How can one nanobody satisfy a surface that mixes hydrophobic side chains, charged groups and a strand whose backbone is open to hydrogen bonding? That is the problem posed by this site on a DUF4248 domain-containing protein from Bacteroides. Every structure and outcome described here comes from a model's prediction, and none from an experiment.

Target sequence: MNERKIAQEGYVINGFKPFSQLAMEYFPGNPGIDLSRKRMRERIDEDLALAAKLSALGYTSHTTYLSPKMQEIIVLYLGPPYIVVPHIYLTLFDEKKL

Starting nanobody: EVQLVESGGGVVQPGRSLRLSCAASGFTLSDYPMHWVRQAPGKGLEWIGNILDSGSTYYNPSLKSLVTISRDDSTNTLYLQMNSLRAEDTAIYYCARLGIIDEDGGTRIVAFDYWGKGTLVTVSS

The two are predicted to dock like this:
Amino acid sequence: MNERKIAQEGYVINGFKPFSQLAMEYFPGNPGIDLSRKRMRERIDEDLALAAKLSALGYTSHTTYLSPKMQEIIVLYLGPPYIVVPHIYLTLFDEKKL
Amino acid sequence: EVQLVESGGGVVQPGRSLRLSCAASGFTLSDYPMHWVRQAPGKGLEWIGNILDSGSTYYNPSLKSLVTISRDDSTNTLYLQMNSLRAEDTAIYYCARLGIIDEDGGTRIVAFDYWGKGTLVTVSS
Repeated sequence: MNERKIAQEGYVINGFKPFSQLAMEYFPGNPGIDLSRKRMRERIDEDLALAAKLSALGYTSHTTYLSPKMQEIIVLYLGPPYIVVPHIYLTLFDEKKL
Repeated sequence: EVQLVESGGGVVQPGRSLRLSCAASGFTLSDYPMHWVRQAPGKGLEWIGNILDSGSTYYNPSLKSLVTISRDDSTNTLYLQMNSLRAEDTAIYYCARLGIIDEDGGTRIVAFDYWGKGTLVTVSS
């Protein structure tokens, strides 16, 4: 989560998503998918408010698929795994590179 | 119309503190997660941290001890307090609103839907 890539489109939520896929988005530098999942569960657990909201939706440490609402809450709390720049703003950031 | 206007940037000596402001109009700050992002010369965008609608804050671990995000709901203004500034903190600083956009077909998109134009901070002796 320390460095976030720039993306031209927003973080898309459409249907259920494997937990491992979301975990790899937030923790892509790990040597394997198991470590990314572990780090993502630890990240959720360290934020008590986030953990409580997810638990109210049925999330547990054994959840393998995330509902759209679970994804929304995660991304709102943690920010998207990439910095998302709407198309209208792209030229602003390109022109302001120093 | 939604607008975000950053201010408080300028030239500052290393080791000093600086507080940036982000004045919001067209929406109530406390209804949305708000974020600070910066872009240093020749670098990509770097996330600094956020303040949630609840008032909870979260920070980039590499910056956690150096920054504080706060909000004044009575003036609809977001703040970034920066301490112990270094040359590497030279950047354009942006505030951004995180929103959810419904697309046709039931797809939802989480994006920074509004950005300020930025305020330049130069840390130089």

Residues are numbered sequentially along each chain. In the starting design, which is the first lead, Arg108 and Val110 of the CDR3 loop pair their backbones with target Ile13 and Tyr11. CDR2 meets target Arg43 and Tyr77, while framework residues cover target Ile83 and Phe93.

The first variant, I109V + D113G, scores below the starting design. Binder Val109 still rests on target Gly10, but Gly113 gives up a faint contact with target Tyr89, and the nanobody shifts position. Glycine may loosen the loop, though the two effects cannot be separated.

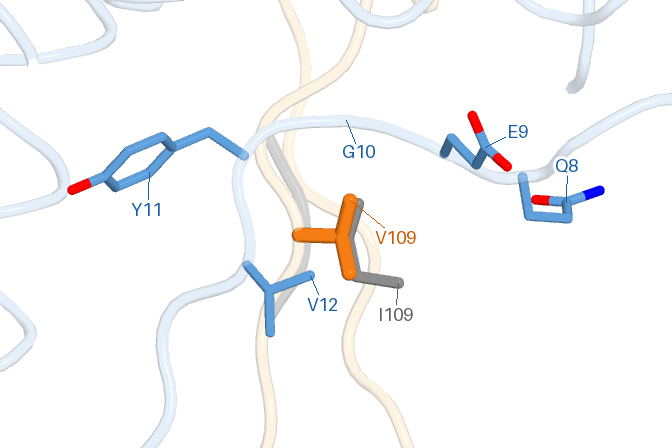
I109V beside target Gly10 and Val12, with the old side chain gray, the new one orange and target residues blue. Only one of the repeated predictions is pictured each time, with dashes for its possible hydrogen bonds; the text goes by what most predictions agree on, which may be fewer bonds.

With R108Y + V110M + D113Y, predicted binding is essentially unchanged, so the starting design stays. The backbone pairing survives, binder Tyr108 lies against target Ile13 and Pro68, Met110 reaches further across the target's helix, and Tyr113 meets target Pro86. This added packing may offset the lost salt bridge from Arg108 to target Glu72.

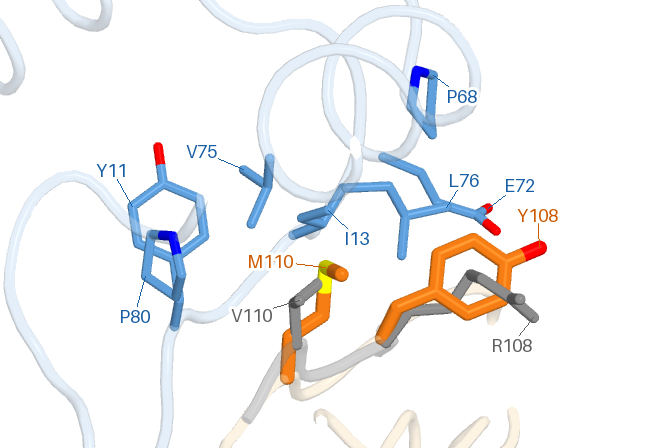
V110M and R108Y among target Ile13, Pro68, Glu72 and Val75.

L52Y + D102Y is predicted to boost binding greatly and becomes the current lead. Binder Tyr52 lies against target Tyr77, as leucine did, while position 102 has no lasting contact before or after. An aromatic ring may suit Tyr77 better, but the contacts alone do not explain so large a gain.

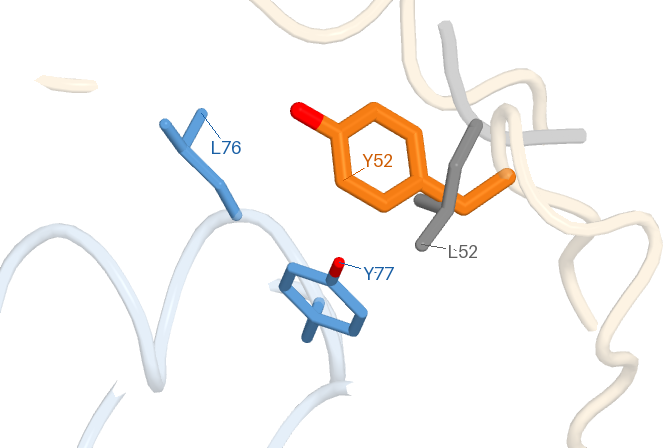
L52Y next to target Leu76 and Tyr77.

For I101H + F112R, the predicted effect is strongly negative, and no reliable binding arrangement emerges. In the current lead, Ile101 only grazes target Glu9, whereas Phe112 covers target Pro80 and Ile83. Putting a charge on that nonpolar patch is the likelier problem.

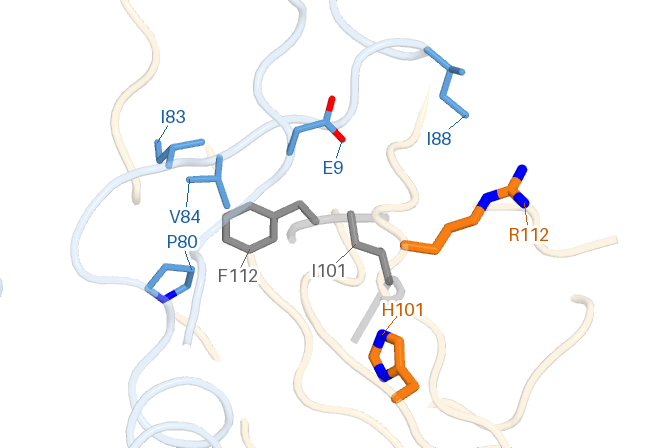
F112R and I101H overlaid on the earlier pose, near target Glu9, Pro80 and Ile83.

Y52L + I101L scores far below the current lead. Binder Leu52 keeps contact with target Tyr77, and position 101 moves from brushing target Glu9 to resting on Pro86. The drop fits a role for the ring at 52, although the second mutation may contribute.

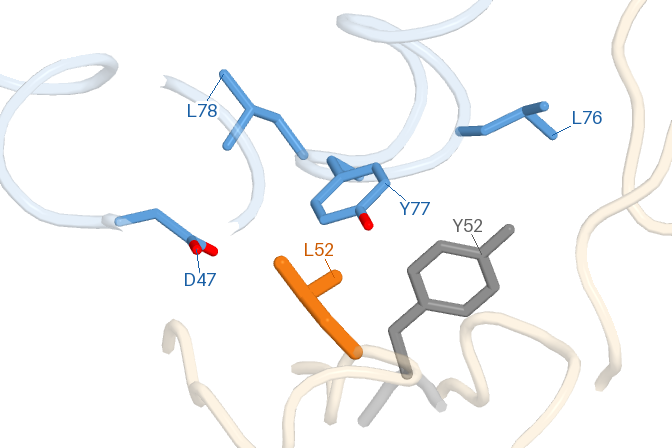
Y52L with target Asp47, Leu76, Tyr77 and Leu78.

Predicted binding is much weaker with Y58F + I109Y. Binder position 58 loses the hydroxyl that can hydrogen-bond to target Asp47, and 109 gains bulk beside target Gly10 and Val12. The nanobody settles differently, carrying Phe58 to target Ser20 and Gln21 and Tyr109 to target Ile83 and Val85. Either mutation could displace it.

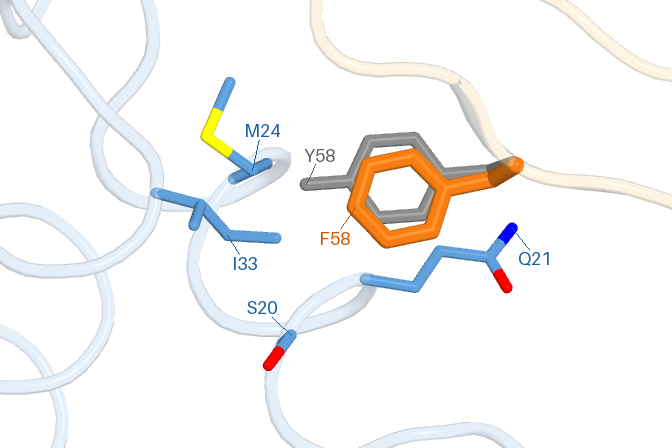
Y58F near target Ser20 and Gln21, with the old binder overlaid on the new pose.

Y58A + T107W is computed to be highly unfavorable, leaving the complex without a dependable structure. Alanine removes the binder ring that lay on target Arg43, Asp47 and Leu78, and tryptophan replaces a threonine that hydrogen-bonded to target Asn14. A gap at one site and crowding at the other are both plausible.

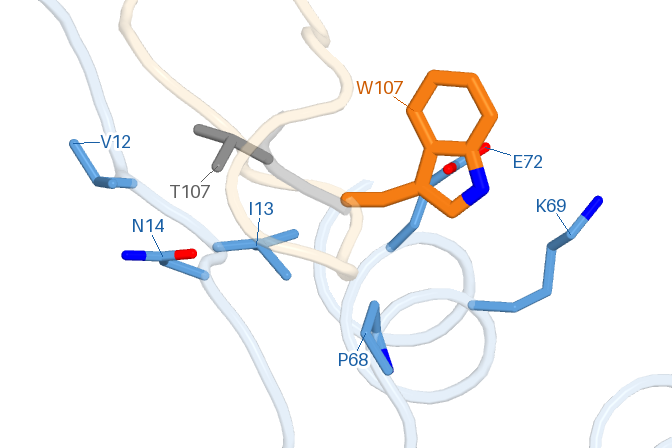
T107W superimposed on the earlier pose, beside target Val12, Ile13 and Asn14.

S56D + R108P + Y114A is predicted to diminish binding sharply. Binder Asp56 puts negative charge near target Asp47, which serine only brushed. Pro108 keeps a backbone hydrogen bond to target Ile13 but loses the Glu72 salt bridge, and binder Thr107 releases target Asn14. Position 114 remains marginal, so poorer electrostatics is a reasonable explanation.

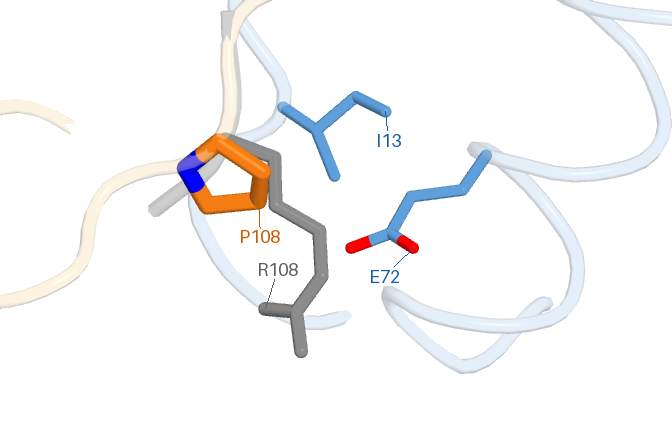
R108P with target Ile13 and Glu72.

G106W + V110R gives far weaker predicted binding, and the nanobody cannot be placed with confidence. Binder Gly106 sat lightly against target Asn14 and its neighbors, perhaps with little room for tryptophan. Val110 rested on target Val75, a nonpolar partner that probably accommodates valine or methionine more readily than arginine.

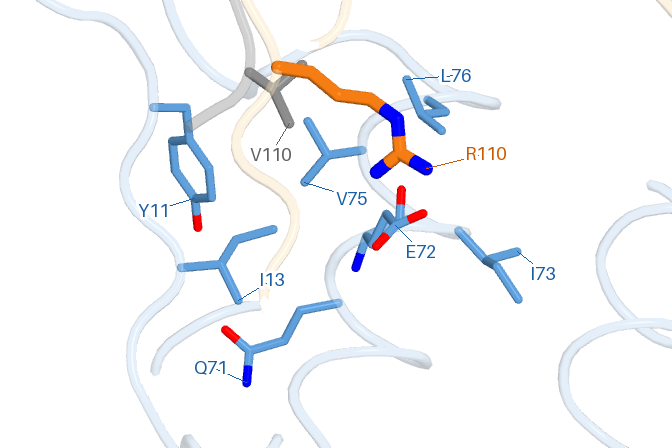
V110R overlaid on the earlier pose, among target Tyr11, Glu72, Val75 and Leu76.

The predicted effect of Y52L + I100V is large and negative. Binder Leu52 still touches target Tyr77, while the shorter Val100 keeps target Glu72 but no longer reaches Leu76. Both mutations plausibly reduce coverage of the same helix.

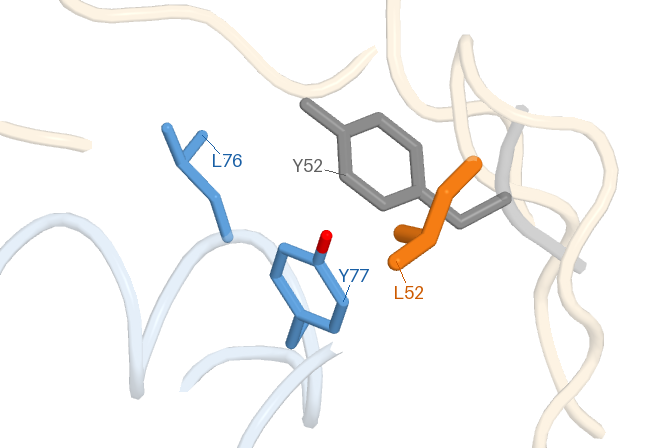
Y52L against target Leu76 and Tyr77.

T28S + I109Y + D113R scores far below the current lead and yields no trustworthy pose. Binder positions 28 and 113 had little or no contact, whereas Ile109 lay on target Gly10 and Val12. Both variants carrying Tyr109 disturb the pose, suggesting that this ring fits poorly along the strand.

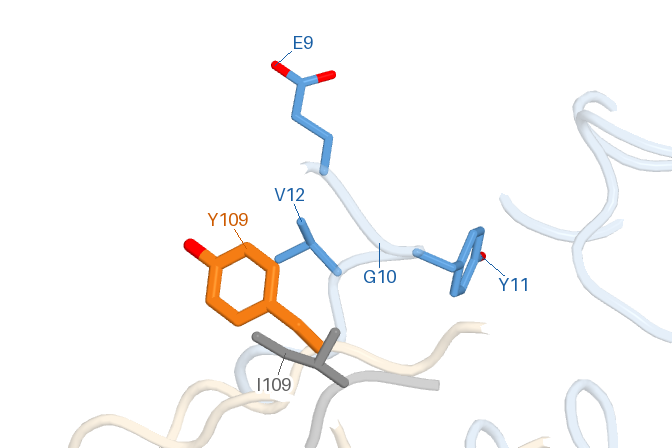
I109Y alongside target Gly10, Tyr11 and Val12.

Predicted binding is also much weaker for N50W + I100Y + T107W, whose placement is uncertain. Binder Asn50 had hydrogen-bonded to the backbone of target Tyr77, Ile100 had covered target Glu72 and Leu76, and Thr107 had bonded to target Asn14. Three large rings may overfill these sites, but none can be blamed alone.

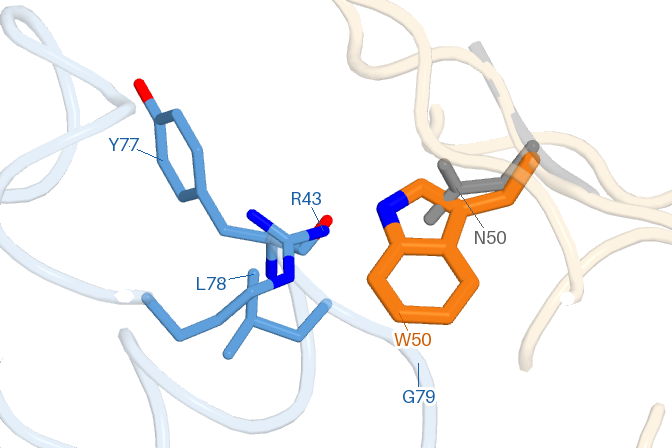
N50W superimposed on the earlier pose, near target Arg43, Tyr77 and Leu78.

D53G + Y58W is computed to be favorable and is carried forward into the current lead. Binder Trp58 keeps contact with target Arg43 and Leu78, though without tyrosine's hydrogen bond to Asp47. Gly53 gives up a slight touch on target Tyr77, which binder Ser56 now rests against. The broader ring, a more flexible loop, or both may help.

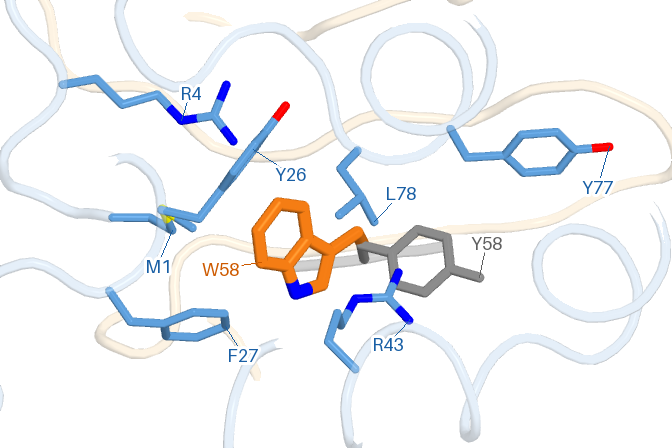
Y58W with target Arg43, Tyr77 and Leu78.

Y52L + W58Y is predicted to diminish binding greatly. Binder Tyr52 now spans target Leu76 and Tyr77, but leucine reaches only Tyr77. Tyr58 regains its bond to target Asp47, while binder Ser56 loses its hold on Asp47 and Tyr77. The CDR2 contacts appear to depend on one another.

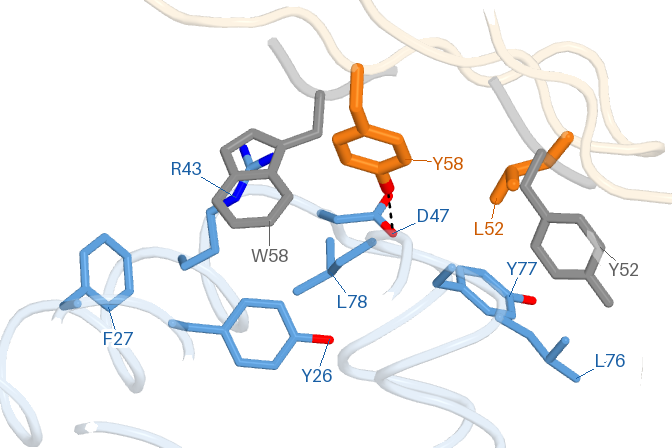
W58Y and Y52L among target Arg43, Asp47, Leu76 and Tyr77.

G53D + I101L + T107F scores about level with the current lead and is not kept. Binder Asp53 hydrogen-bonds to target Tyr77, and Phe107 trades threonine's hydrogen bond for packing against target Val12 and Asn14. Position 101 has no persistent partner either way. Gains and losses may simply cancel.

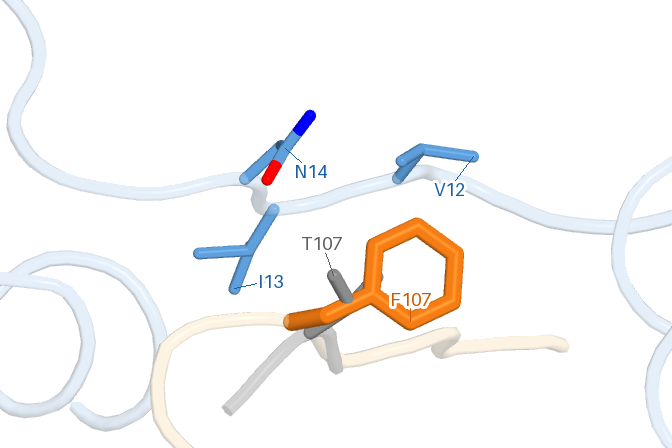
T107F beside target Val12, Ile13 and Asn14.

With Y52L + W58Y + I101L, the predicted effect is strongly negative. Binder Leu52 again misses target Leu76, Ser56 loses its contacts, and Tyr58 touches target Asp47 without a hydrogen bond. Since position 101 still has no stable contact, the smaller CDR2 side chains are the probable cause.

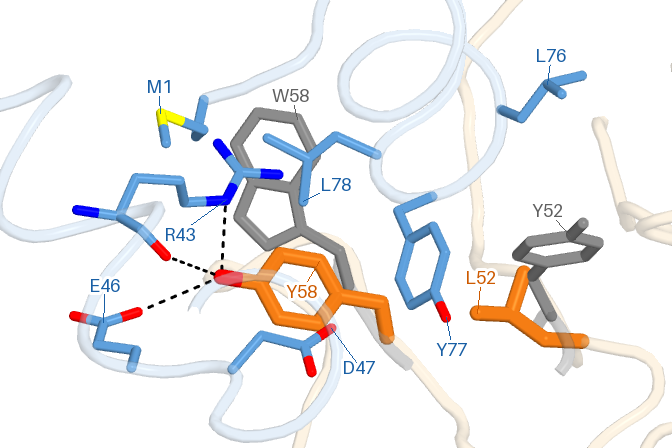
W58Y and Y52L near target Arg43, Asp47, Tyr77 and Leu78.

G53D + T107F + I109V gives stronger predicted binding and becomes the current lead. Binder Asp53 bonds to target Tyr77, Phe107 lies across target Glu3, Val12 and Asn14, and Val109 exchanges target Val12 for Ile6 while keeping Gly10. Binder Ile101 and Tyr102 now reach target Ile6 and Glu3, respectively. This packing apparently outweighs binder Asp104 approaching the like-charged Glu3 and binder Trp47 leaving target Ile83. Comparison with G53D + I101L + T107F suggests that Val109, retaining Ile101, or both make the difference.

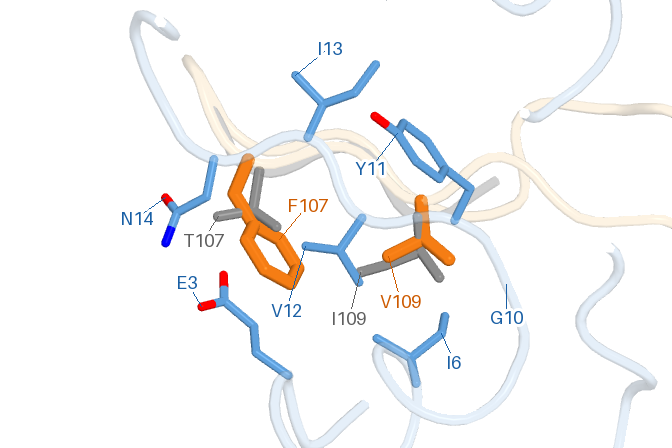
I109V and T107F with target Glu3, Ile6, Gly10, Val12 and Asn14.

This variant is the best overall. It differs from the start by L52Y + Y58W + D102Y + T107F + I109V, scores far above it, and has a confidently modelled interface.

Final nanobody: EVQLVESGGGVVQPGRSLRLSCAASGFTLSDYPMHWVRQAPGKGLEWIGNIYDSGSTWYNPSLKSLVTISRDDSTNTLYLQMNSLRAEDTAIYYCARLGIIYEDGGFRVVAFDYWGKGTLVTVSS

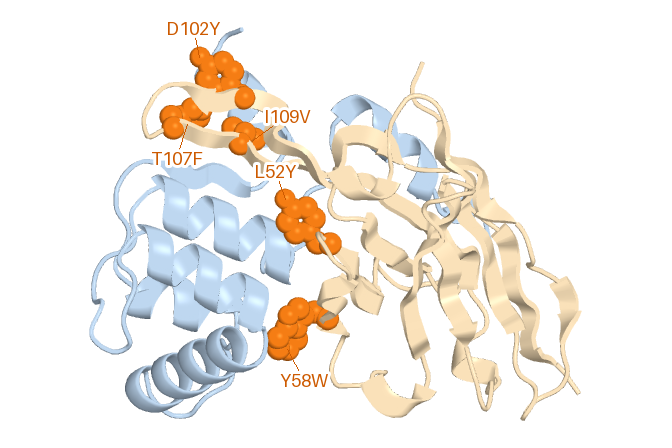
The whole final complex, with the target pale blue, the binder pale orange and side chains that differ from the start as orange spheres.

The predictions favor a binder whose CDR2 presents aromatic rings: Tyr52 against target Leu76 and Tyr77, and Trp58 against target Arg43 and Leu78, with hydrogen bonds from binder Asn50, Asp53 and Ser56 nearby. Tyr52 has the most consistent support, since every return to leucine accompanies a large predicted loss, although no mutation is tested alone.

In CDR3, they favor backbone pairing through binder positions 108 and 110, with Arg108 opposite target Glu72 and hydrophobic side chains at Ile100, Ile101, Phe107, Val109 and Val110. Binder Phe112 and framework Leu45 and Trp115 should stay nonpolar to cover the patch around target Ile83. The predictions argue against arginine at binder positions 110 or 112, an acid at 56, proline at 108, tyrosine at 100 or 109, and tryptophan at 50, 106 or 107, with each warning inferred from mutations made in combination.